# Fitting a nanobody to a SmpA/OmlA domain protein

A protein surface that mixes aromatic rings, charged side chains and exposed backbone poses an awkward chemical problem. A binder gains by covering the oily parts, but each polar group it buries gives up water and needs a new partner. Here that surface belonged to a lipoprotein SmpA/OmlA domain-containing protein from Gammaproteobacteria, and the binder was a nanobody of 116 residues.

Target sequence: MRLEQRITDLENRVTALERLLEETNAKDRWKDPILWRRIKREMSSDDIQKLLGKPARIEQQIFTSWYYHPSSKLHSYVWFDEGKVLGWEVPD

Starting nanobody: QVQLQESGGGLVQAGGSLRLSCAASGNISGIHINGWYRQAPGKEREFVAGISYRSTNYADSVKGRFTISRDNAKNTVYLQMNSLKPEDTAVYYCAANVLAENRSYWGQGTQVTVSS

Modelled complex:
């Protein structure tokens, strides 16, 4: 077993674990109401995904809406026009 | 299916006010986001104002002069336009997103003309 190969394997595992941890933490960001205070009109959908994580549901209409709450559609959502934020409803 | 009908447009002098109405009819129970857009000749349609469950949002060019509001009993959304300027001249369209069936609707538009 070559030392160089073992180092490469460990580096790959660390990278994969770091990505998994980041994705896990991102799933709960939308529950932090402080993060919603950073939302501004004209932010991109990529900016919102970095800030709040992936939504639970996307509805693509004239306004595209990203819903974060698993059952309620009255709060915890962001809505867009042509990929730019127009408005949002904070969590309860 | 939802129909949206705008009204309240017209000719007004600069500095004046108008109130636009957008009346919704048909299967309206799923409407949760309403908005106003406008389009001037030779320009692209632009967002003006939007209203959701608890929040309103405005384009920077109209903030402080225009107010969007909603009367749920009449199924009508309003745009109160104060301190009007010639650059506010446009056809104003209302729009609505409907939760059910992932659909949205436009009104047919109402002309607003602001003379100097």
């Amino acid at each position: 077993m070559r030392l160089e190969q073992r180092i490469t394997d460990l580096e790959n595992r660390v990278t994969a674990l770091e990505r998994l941890l980041e994705e896990t933490n991102a799933k709960d960001r939308w529950k932090d109401p402080i993060l919603w205070r950073r939302i501004k009109r004209e932010m991109s959908s990529d900016d919102i995904q970095k800030l709040l994580g992936k939504p639970a549901r996307i509805e693509q209409q004239i306004f595209t809406s990203w819903y974060y709450h698993p059952s309620s559609k009255l709060h915890s959502y962001v809505w867009f026009d042509e990929g730019k934020v127009l408005g949002w409803e904070v969590p309860d | 299916q939802v129909q949206l009908q705008e009204s309240g447009g017209g000719l007004v002098q600069a500095g004046g006010s108008l109130r636009l109405s957008c009346a919704a009819s048909g299967n309206i129970s799923g409407i949760h986001i309403n908005g106003w857009y406008r389009q001037a000749p030779g320009k692209e349609r632009e967002f003006v104002a939007g209203i959701s469950y608890r929040s309103t949002n405005y384009a920077d060019s109209v903030k402080g002069r225009f107010t969007i509001s909603r009367d749920n009993a009449k199924n009508t959304v309003y745009l109160q336009m104060n301190s009007l300027k010639p650059e506010d001249t446009a056809v104003y369209y209302c729009a609505a997103n409907v939760l059910a069936e992932n659909r949205s609707y436009w009104g047919q538009g109402t002309q607003v003309t602001v003379s100097s």

All structures and outcomes here were computed, so experiments might show something different. Residues are numbered sequentially along each chain, not by an antibody scheme, and CDR1, CDR2 and CDR3 are the nanobody's binding loops. Every swap was made in the binder, and each variant was compared with the running best, initially the starting design, which had no reliably modelled position on the target.

## The CDR loops and the aromatic surface

The predicted interface after Gly50Glu + Asn102Arg was plausibly less stable. The swaps added a negative charge to CDR2 and a positive one to CDR3. Neither this variant nor its parent could be placed with confidence, so contacts could not explain the decline.

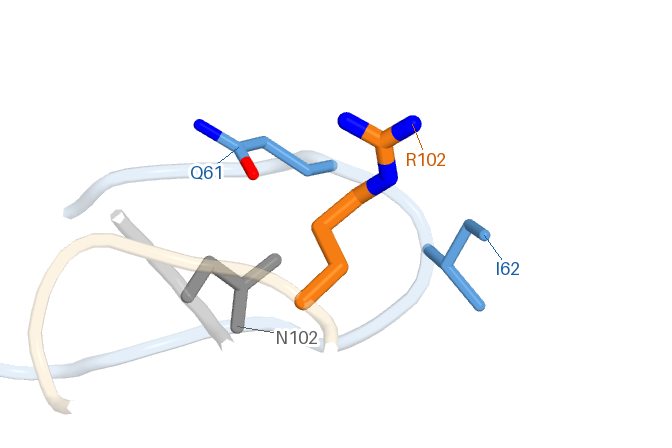
Asn102Arg near target Gln61 and Ile62, with the old binder laid onto the new pose, the old side chain gray, the new one orange and target residues blue. Only one of the repeated predictions is pictured each time, with dashes for its possible hydrogen bonds; some don't hold up in repeat predictions, and the text doesn't count them.

Consider Ala95Met + Val98His, which tended to worsen predicted binding. Both swaps enlarged CDR3 side chains, and the second also added polarity. The binder's placement remained uncertain, and neither swap could be blamed separately.

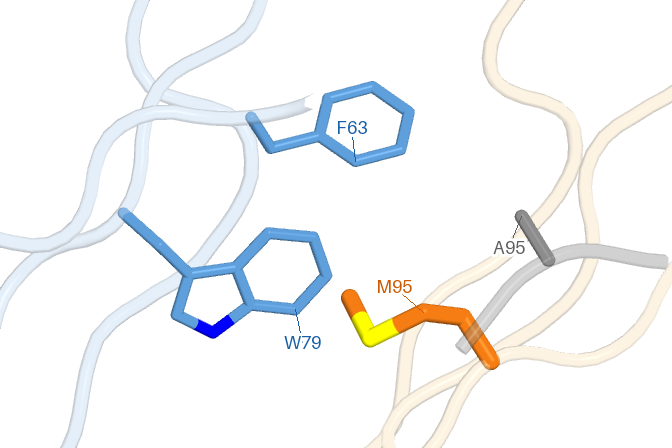
Ala95Met with target Phe63 and Trp79.

Probably, Asn97Asp left the modelled binder holding the target about as tightly as before. It did yield a defined pose, with this CDR3 aspartate lying against target Gln61 and Phe63 and hydrogen bonding to the backbone of target Ile62 and Phe63. A clearer pose was not in itself a gain, and the starting design remained the running best.

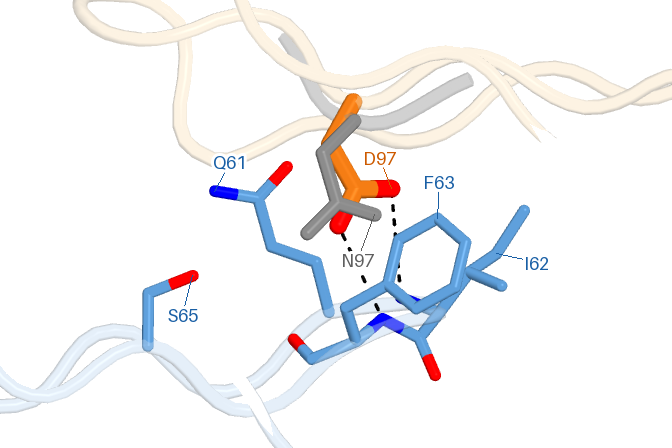
Asn97Asp with target Gln61, Ile62, Phe63 and Ser65.

Ile33Phe + Arg54Pro rendered the binder less potent in its predicted binding. CDR1 gained a ring, while CDR2 traded a flexible, positive side chain for proline, which restricts the backbone. No trustworthy pose showed which change mattered.

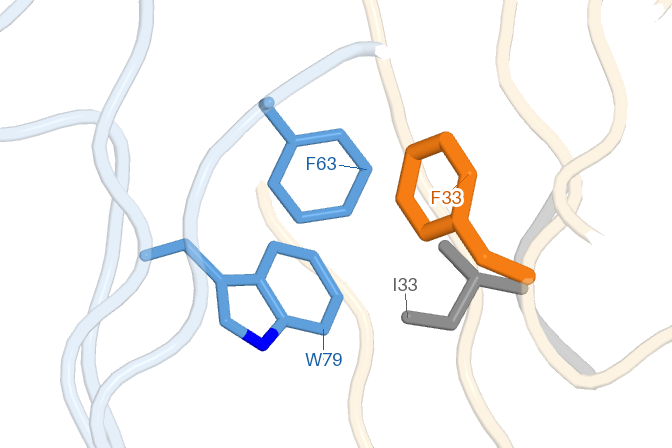
Ile33Phe near target Phe63 and Trp79, with the old binder laid onto the new pose.

As for Ile33Val, the binder ended up binding worse in the prediction. Valine keeps isoleucine's branching but is one carbon smaller. Lost hydrophobic reach in CDR1 was a possible cause, though the uncertain placement could not confirm it.

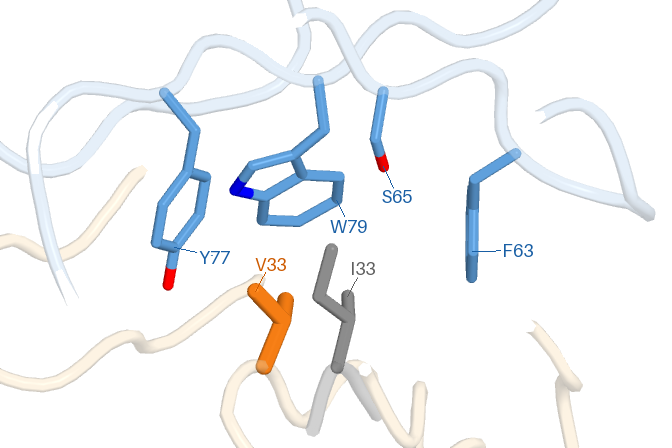
Ile33Val with target Phe63, Ser65, Tyr77 and Trp79.

## The far end of CDR3

After Ser104Leu, the modelled interface was plausibly less stable. A small hydroxyl-bearing side chain gave way to a bulky, oily one. The binder still found no definite position, leaving no contacts to interpret.

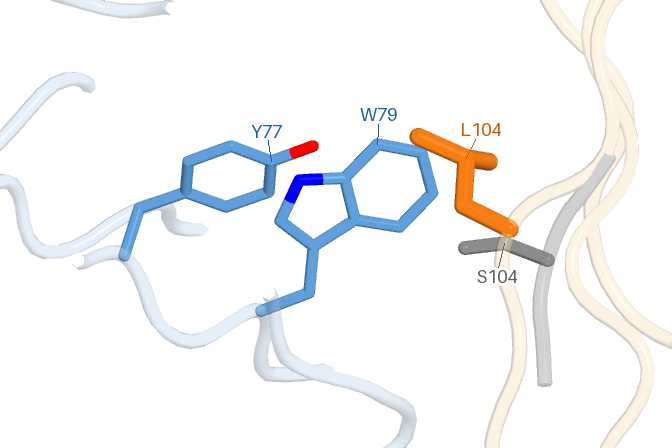
Ser104Leu near target Tyr77 and Trp79, with the old binder laid onto the new pose.

Consider Ser104Gly, which tended to improve predicted binding and became the running best. The binder now adopted a defined pose, with the backbone of its Gly104 hydrogen bonded to target Gln61. Glycine takes little room and allows backbone angles that other residues resist. Since leucine had done worse than serine, space or backbone freedom was probably what this position needed.

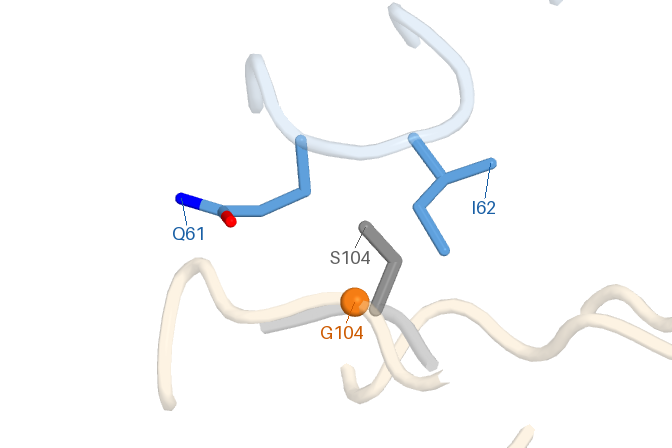
Ser104Gly with target Gln61 and Ile62.

## Polar contacts in CDR2 and CDR3

Arg54Phe + Asn97Ser probably left the modelled binder attached less tightly. Binder Arg54 had formed salt bridges with target Glu89 and Asp92, and hydrogen bonded to the backbone of target Val90. Binder Asn97 had bonded to the backbone of target Ile62 and Phe63. With both replaced, the pose became uncertain. Phenylalanine cannot pair with acids, and serine may have been too short, so either could have contributed.

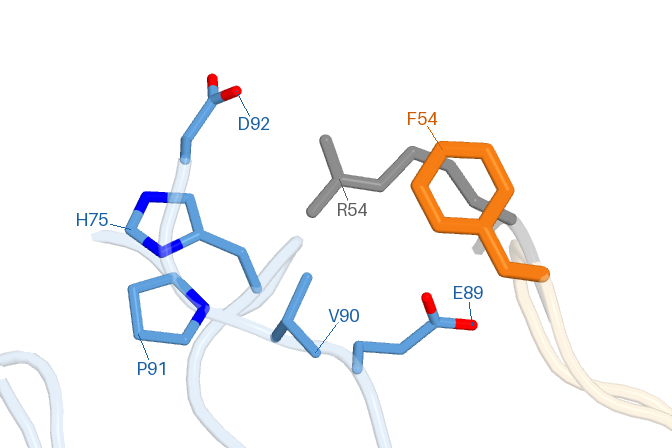
Arg54Phe with target His75, Glu89, Val90, Pro91 and Asp92.

Tyr53Lys + Asn97Asp rendered the binder more potent in its computed binding, and both swaps were carried forward. Binder Tyr53 had rested against target Leu74 and Glu89, whereas lysine kept only a backbone hydrogen bond to Glu89. Binder Asp97 preserved asparagine's bonds to the target backbone and lay against target Gln61 and Ile62.

Elsewhere, binder Phe47 met target Phe63, and binder Ser52 and Val98 gained hydrogen bonds to target Trp79 and Gln61, respectively, while binder Ser55 lost its bonds to target Glu89. A carboxylate is a good partner for backbone NH groups, but Asn97Asp alone had been neutral in the starting design. The gain may therefore have come from lysine, from the pair, or from aspartate once Gly104 was present.

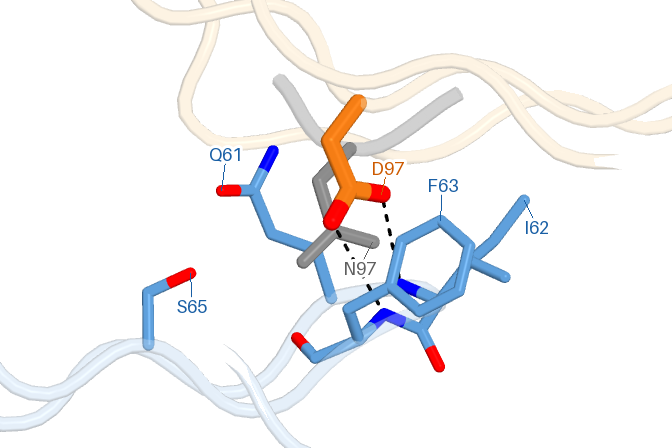
Asn97Asp with target Gln61, Ile62, Phe63 and Ser65.

As for Asp97Ala + Asn102Lys, the binder was predicted to end up binding far worse, and its placement became unreliable. Alanine removed the group that had bonded to the target backbone. Binder Asn102 had touched target Glu59 and hydrogen bonded to target Lys73, so a lysine there may also have met charge repulsion. The two costs could not be separated.

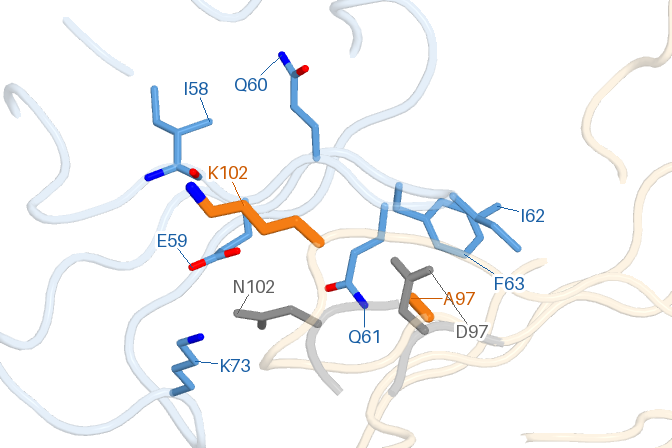
Asp97Ala + Asn102Lys laid onto the earlier design's pose, with target Ile58 through Phe63 and Lys73.

## The target surface around Arg41 and Leu86

The computed interface after Asn57Phe + Tyr105Val was plausibly far more stable, and this variant became the running best. In CDR2, Asn57 had touched target Arg41 and Leu86 and hydrogen bonded to the latter's backbone. Phenylalanine gave up that bond and spread across target Trp79, Leu86, Gly87 and Trp88. Binder Phe47 shifted from target Phe63 to Arg41 and Trp79, and binder His32 gained a bond to the backbone of target Lys73.

Burying a ring against tryptophan and leucine can outweigh a surface hydrogen bond, for which water competes. That was the likelier explanation, because binder position 105 only grazed target Ile62 before and after, but neither swap was tested alone.

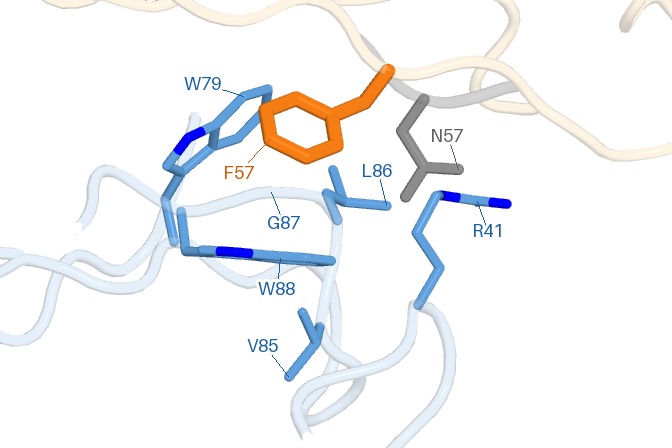
Asn57Phe with target Arg41, Trp79, Val85, Leu86, Gly87 and Trp88.

Consider Ala59Val, which tended to leave predicted binding alone and was not kept. Alanine had scarcely reached target Arg41, and the larger valine settled against it. However, binder Phe47 lost its own contact with that arginine, suggesting that one contact had simply replaced another.

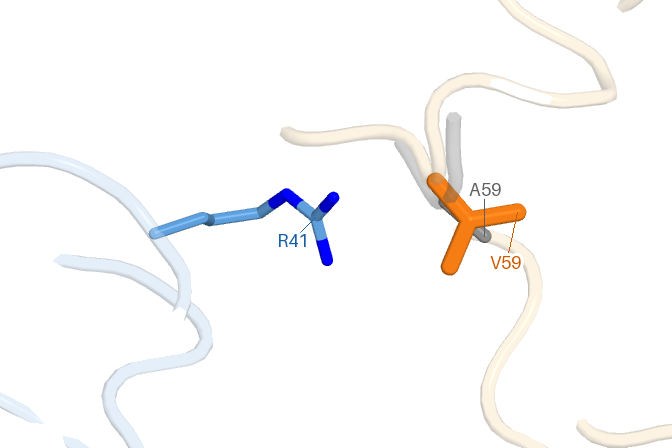
Ala59Val with target Arg41.

## Loop contacts around target Phe63, Lys73 and Glu89

Probably, Gly35Glu + Asp97Glu left the modelled binder holding on far less tightly, and no dependable pose remained. Binder Gly35 had only brushed target Phe63, so glutamate may have forced bulk and charge beside a hydrophobic ring. At binder position 97 the charge was unchanged, but an extra carbon could have carried it past its backbone partners.

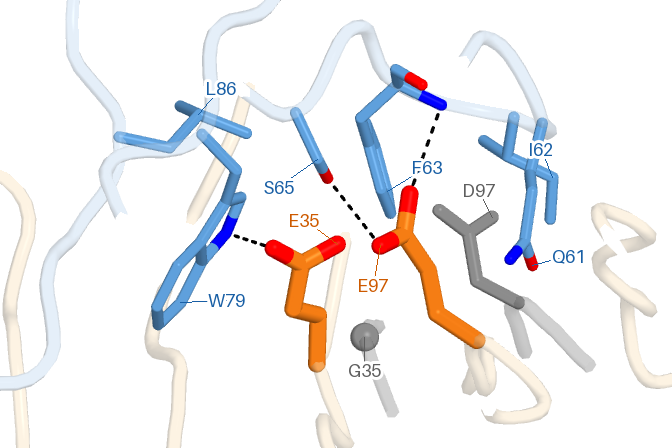
Gly35Glu + Asp97Glu with target Gln61, Ile62, Phe63, Ser65, Trp79 and Leu86.

Lys53Gly + Gly104Ser rendered the binder far less potent in its predicted binding. In the running best, binder Lys53 lay against target Glu89 and bonded through its backbone to target Tyr77 and Glu89, while binder Gly104 bonded to target Gln61. The variant lost its defined pose. Restoring serine undid an earlier gain, and glycine may also have made CDR2 too flexible.

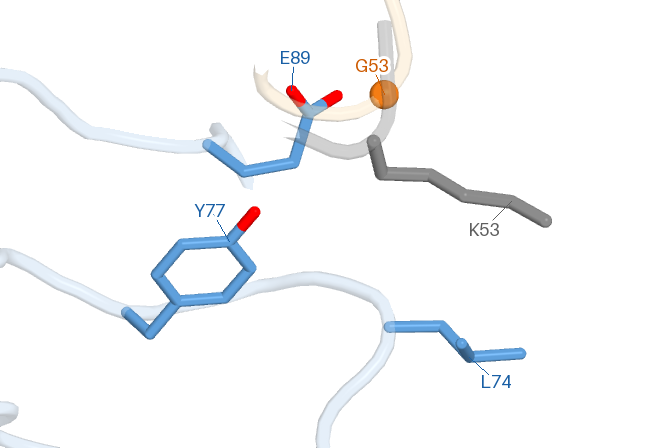
Lys53Gly with target Leu74, Tyr77 and Glu89.

As for Ala96Met + Leu99Gln, predicted binding ended up about as good as before, and the running best stood. Binder position 96 only skimmed target Ile62 with either side chain. Binder Leu99 had leaned on target Lys73, whereas glutamine hardly met it or target Tyr67. Binder His32 lost its contacts with target Tyr67, Lys73 and Tyr77, and binder Lys53 gained one with target Leu74. This part of the interface seemed to tolerate rearrangement.

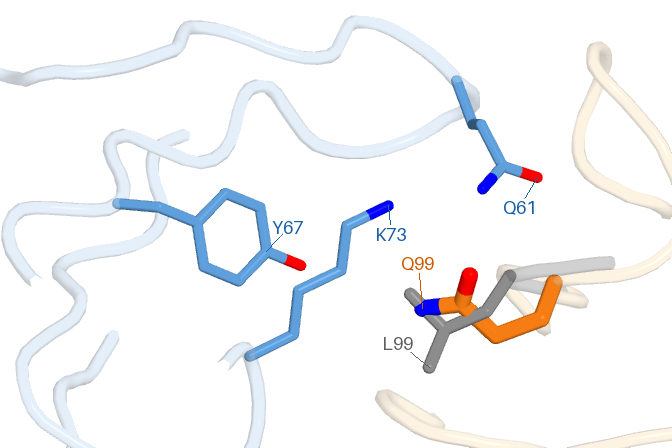
Leu99Gln with target Gln61, Tyr67 and Lys73.

The predicted interface after Ser52Gly was plausibly far less stable. This CDR2 serine had nestled among target Tyr77, Trp79 and Glu89, hydrogen bonding to the glutamate, while glycine made only glancing contact with Tyr77 and Glu89. Binder His32 also lost its hydrogen bonds, binder Ile33 left target Phe63, and binder Glu44 came near the like-charged target Glu82. New contacts from binder Asn34 and Ser55 did not compensate.

Because this swap came alone, it showed how much a small side chain could matter. Serine probably fitted between the rings while satisfying the acid, helping to align the rest of the binder.

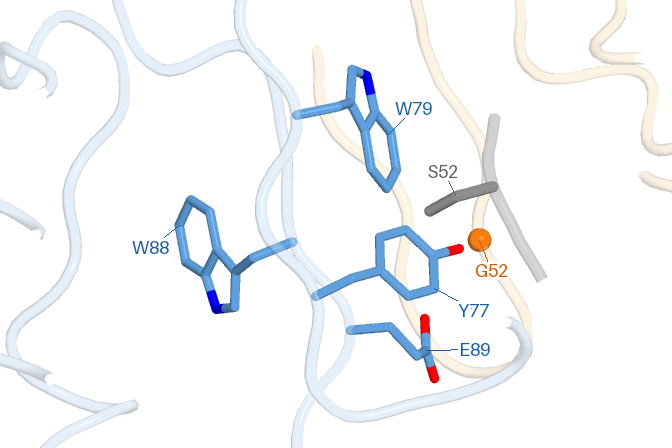
Ser52Gly with target Tyr77, Trp79, Trp88 and Glu89.

Consider Ser55Pro + Leu99Phe, which tended to worsen computed binding greatly and left the pose in doubt. Binder Ser55 had bonded to target Glu89 through both backbone and side chain, and proline has neither a backbone NH nor a hydroxyl. Binder position 99 had tolerated glutamine, making proline the likelier cause, although phenylalanine might have crowded target Lys73.

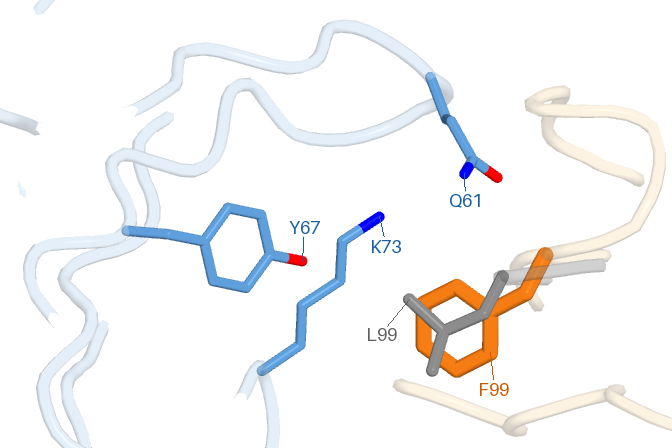
Leu99Phe laid onto the earlier design's pose, with target Gln61, Tyr67 and Lys73.

## Packing around target Trp79 and Ile62

Phe57Tyr + Gly104Asn probably left the modelled binder bound far less tightly, with no reliable placement. Tyrosine added a hydroxyl to the ring that had covered target Trp79, Leu86, Gly87 and Trp88, where it may have lacked room or a partner. Asparagine added a side chain at the glycine that had bonded to target Gln61, which could have explained the loss by itself.

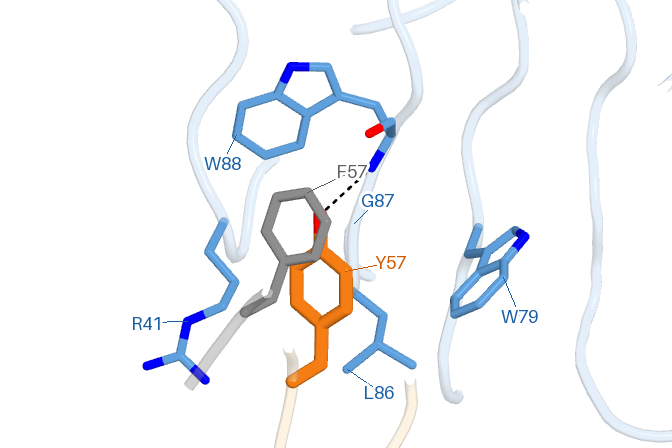
Phe57Tyr with target Arg41, Trp79, Leu86, Gly87 and Trp88.

Ala95Asp + Asp97Glu rendered the binder far less potent in its expected binding, and the pose again became uncertain. Binder Ala95 had sat against target Ile62, an oily neighbour poorly suited to a carboxylate. Glutamate at binder position 97 may again have been too long to bond to the target backbone, though it was never tried alone.

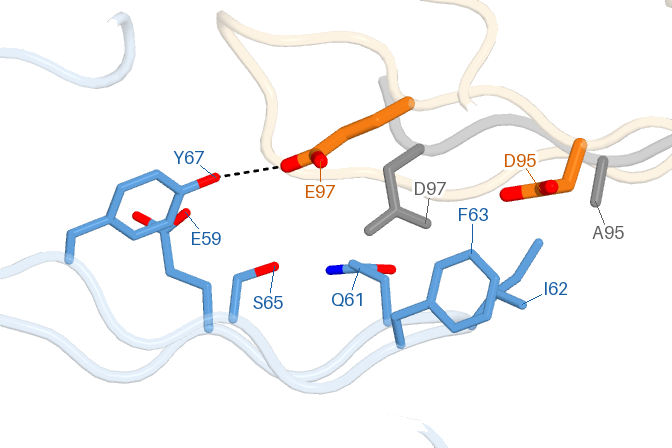
Ala95Asp + Asp97Glu with target Glu59, Gln61, Ile62, Phe63, Ser65 and Tyr67.

## The whole interface

The overall best design carried Tyr53Lys + Asn57Phe + Asn97Asp + Ser104Gly + Tyr105Val. It was predicted to bind far better than the starting nanobody, with a confidently modelled interface.

Final sequence: QVQLQESGGGLVQAGGSLRLSCAASGNISGIHINGWYRQAPGKEREFVAGISKRSTFYADSVKGRFTISRDNAKNTVYLQMNSLKPEDTAVYYCAADVLAENRGVWGQGTQVTVSS

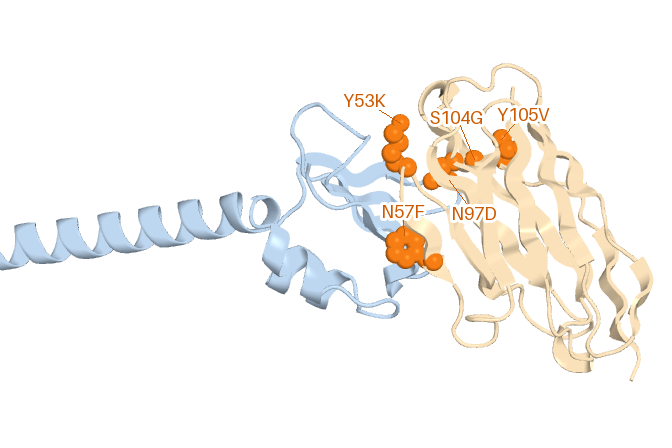
The whole final complex, with the target pale blue, the binder pale orange and side chains that differ from the start as orange spheres.

Over the target's strands, the predictions favored hydrophobic cover. Binder Phe57 lay across target Trp79, Leu86, Gly87 and Trp88, with binder Ile33 and Phe47 also meeting Trp79. Beside this patch they favored a polar CDR2: a small hydroxyl at Ser52, hydrogen bond donors at Ser55, and a positive Arg54 facing target Glu89 and Asp92.

At the target loop from Gln61 to Phe63, they favored compact CDR3 residues: a small nonpolar Ala95, a short hydrogen bond acceptor such as Asp97, and glycine at 104. Binder positions 59, 96 and 99 appeared more permissive.

Single swaps gave the firmest warnings, against removing the binder's Ser52 side chain, enlarging position 104 or shortening Ile33. Paired swaps suggested, less certainly, that the predictions also favored avoiding acids at binder positions 35 and 95, glycine at 53, loss of the charge at 54, proline at 55, a hydroxyl on the ring at 57, and a longer or shorter side chain at 97.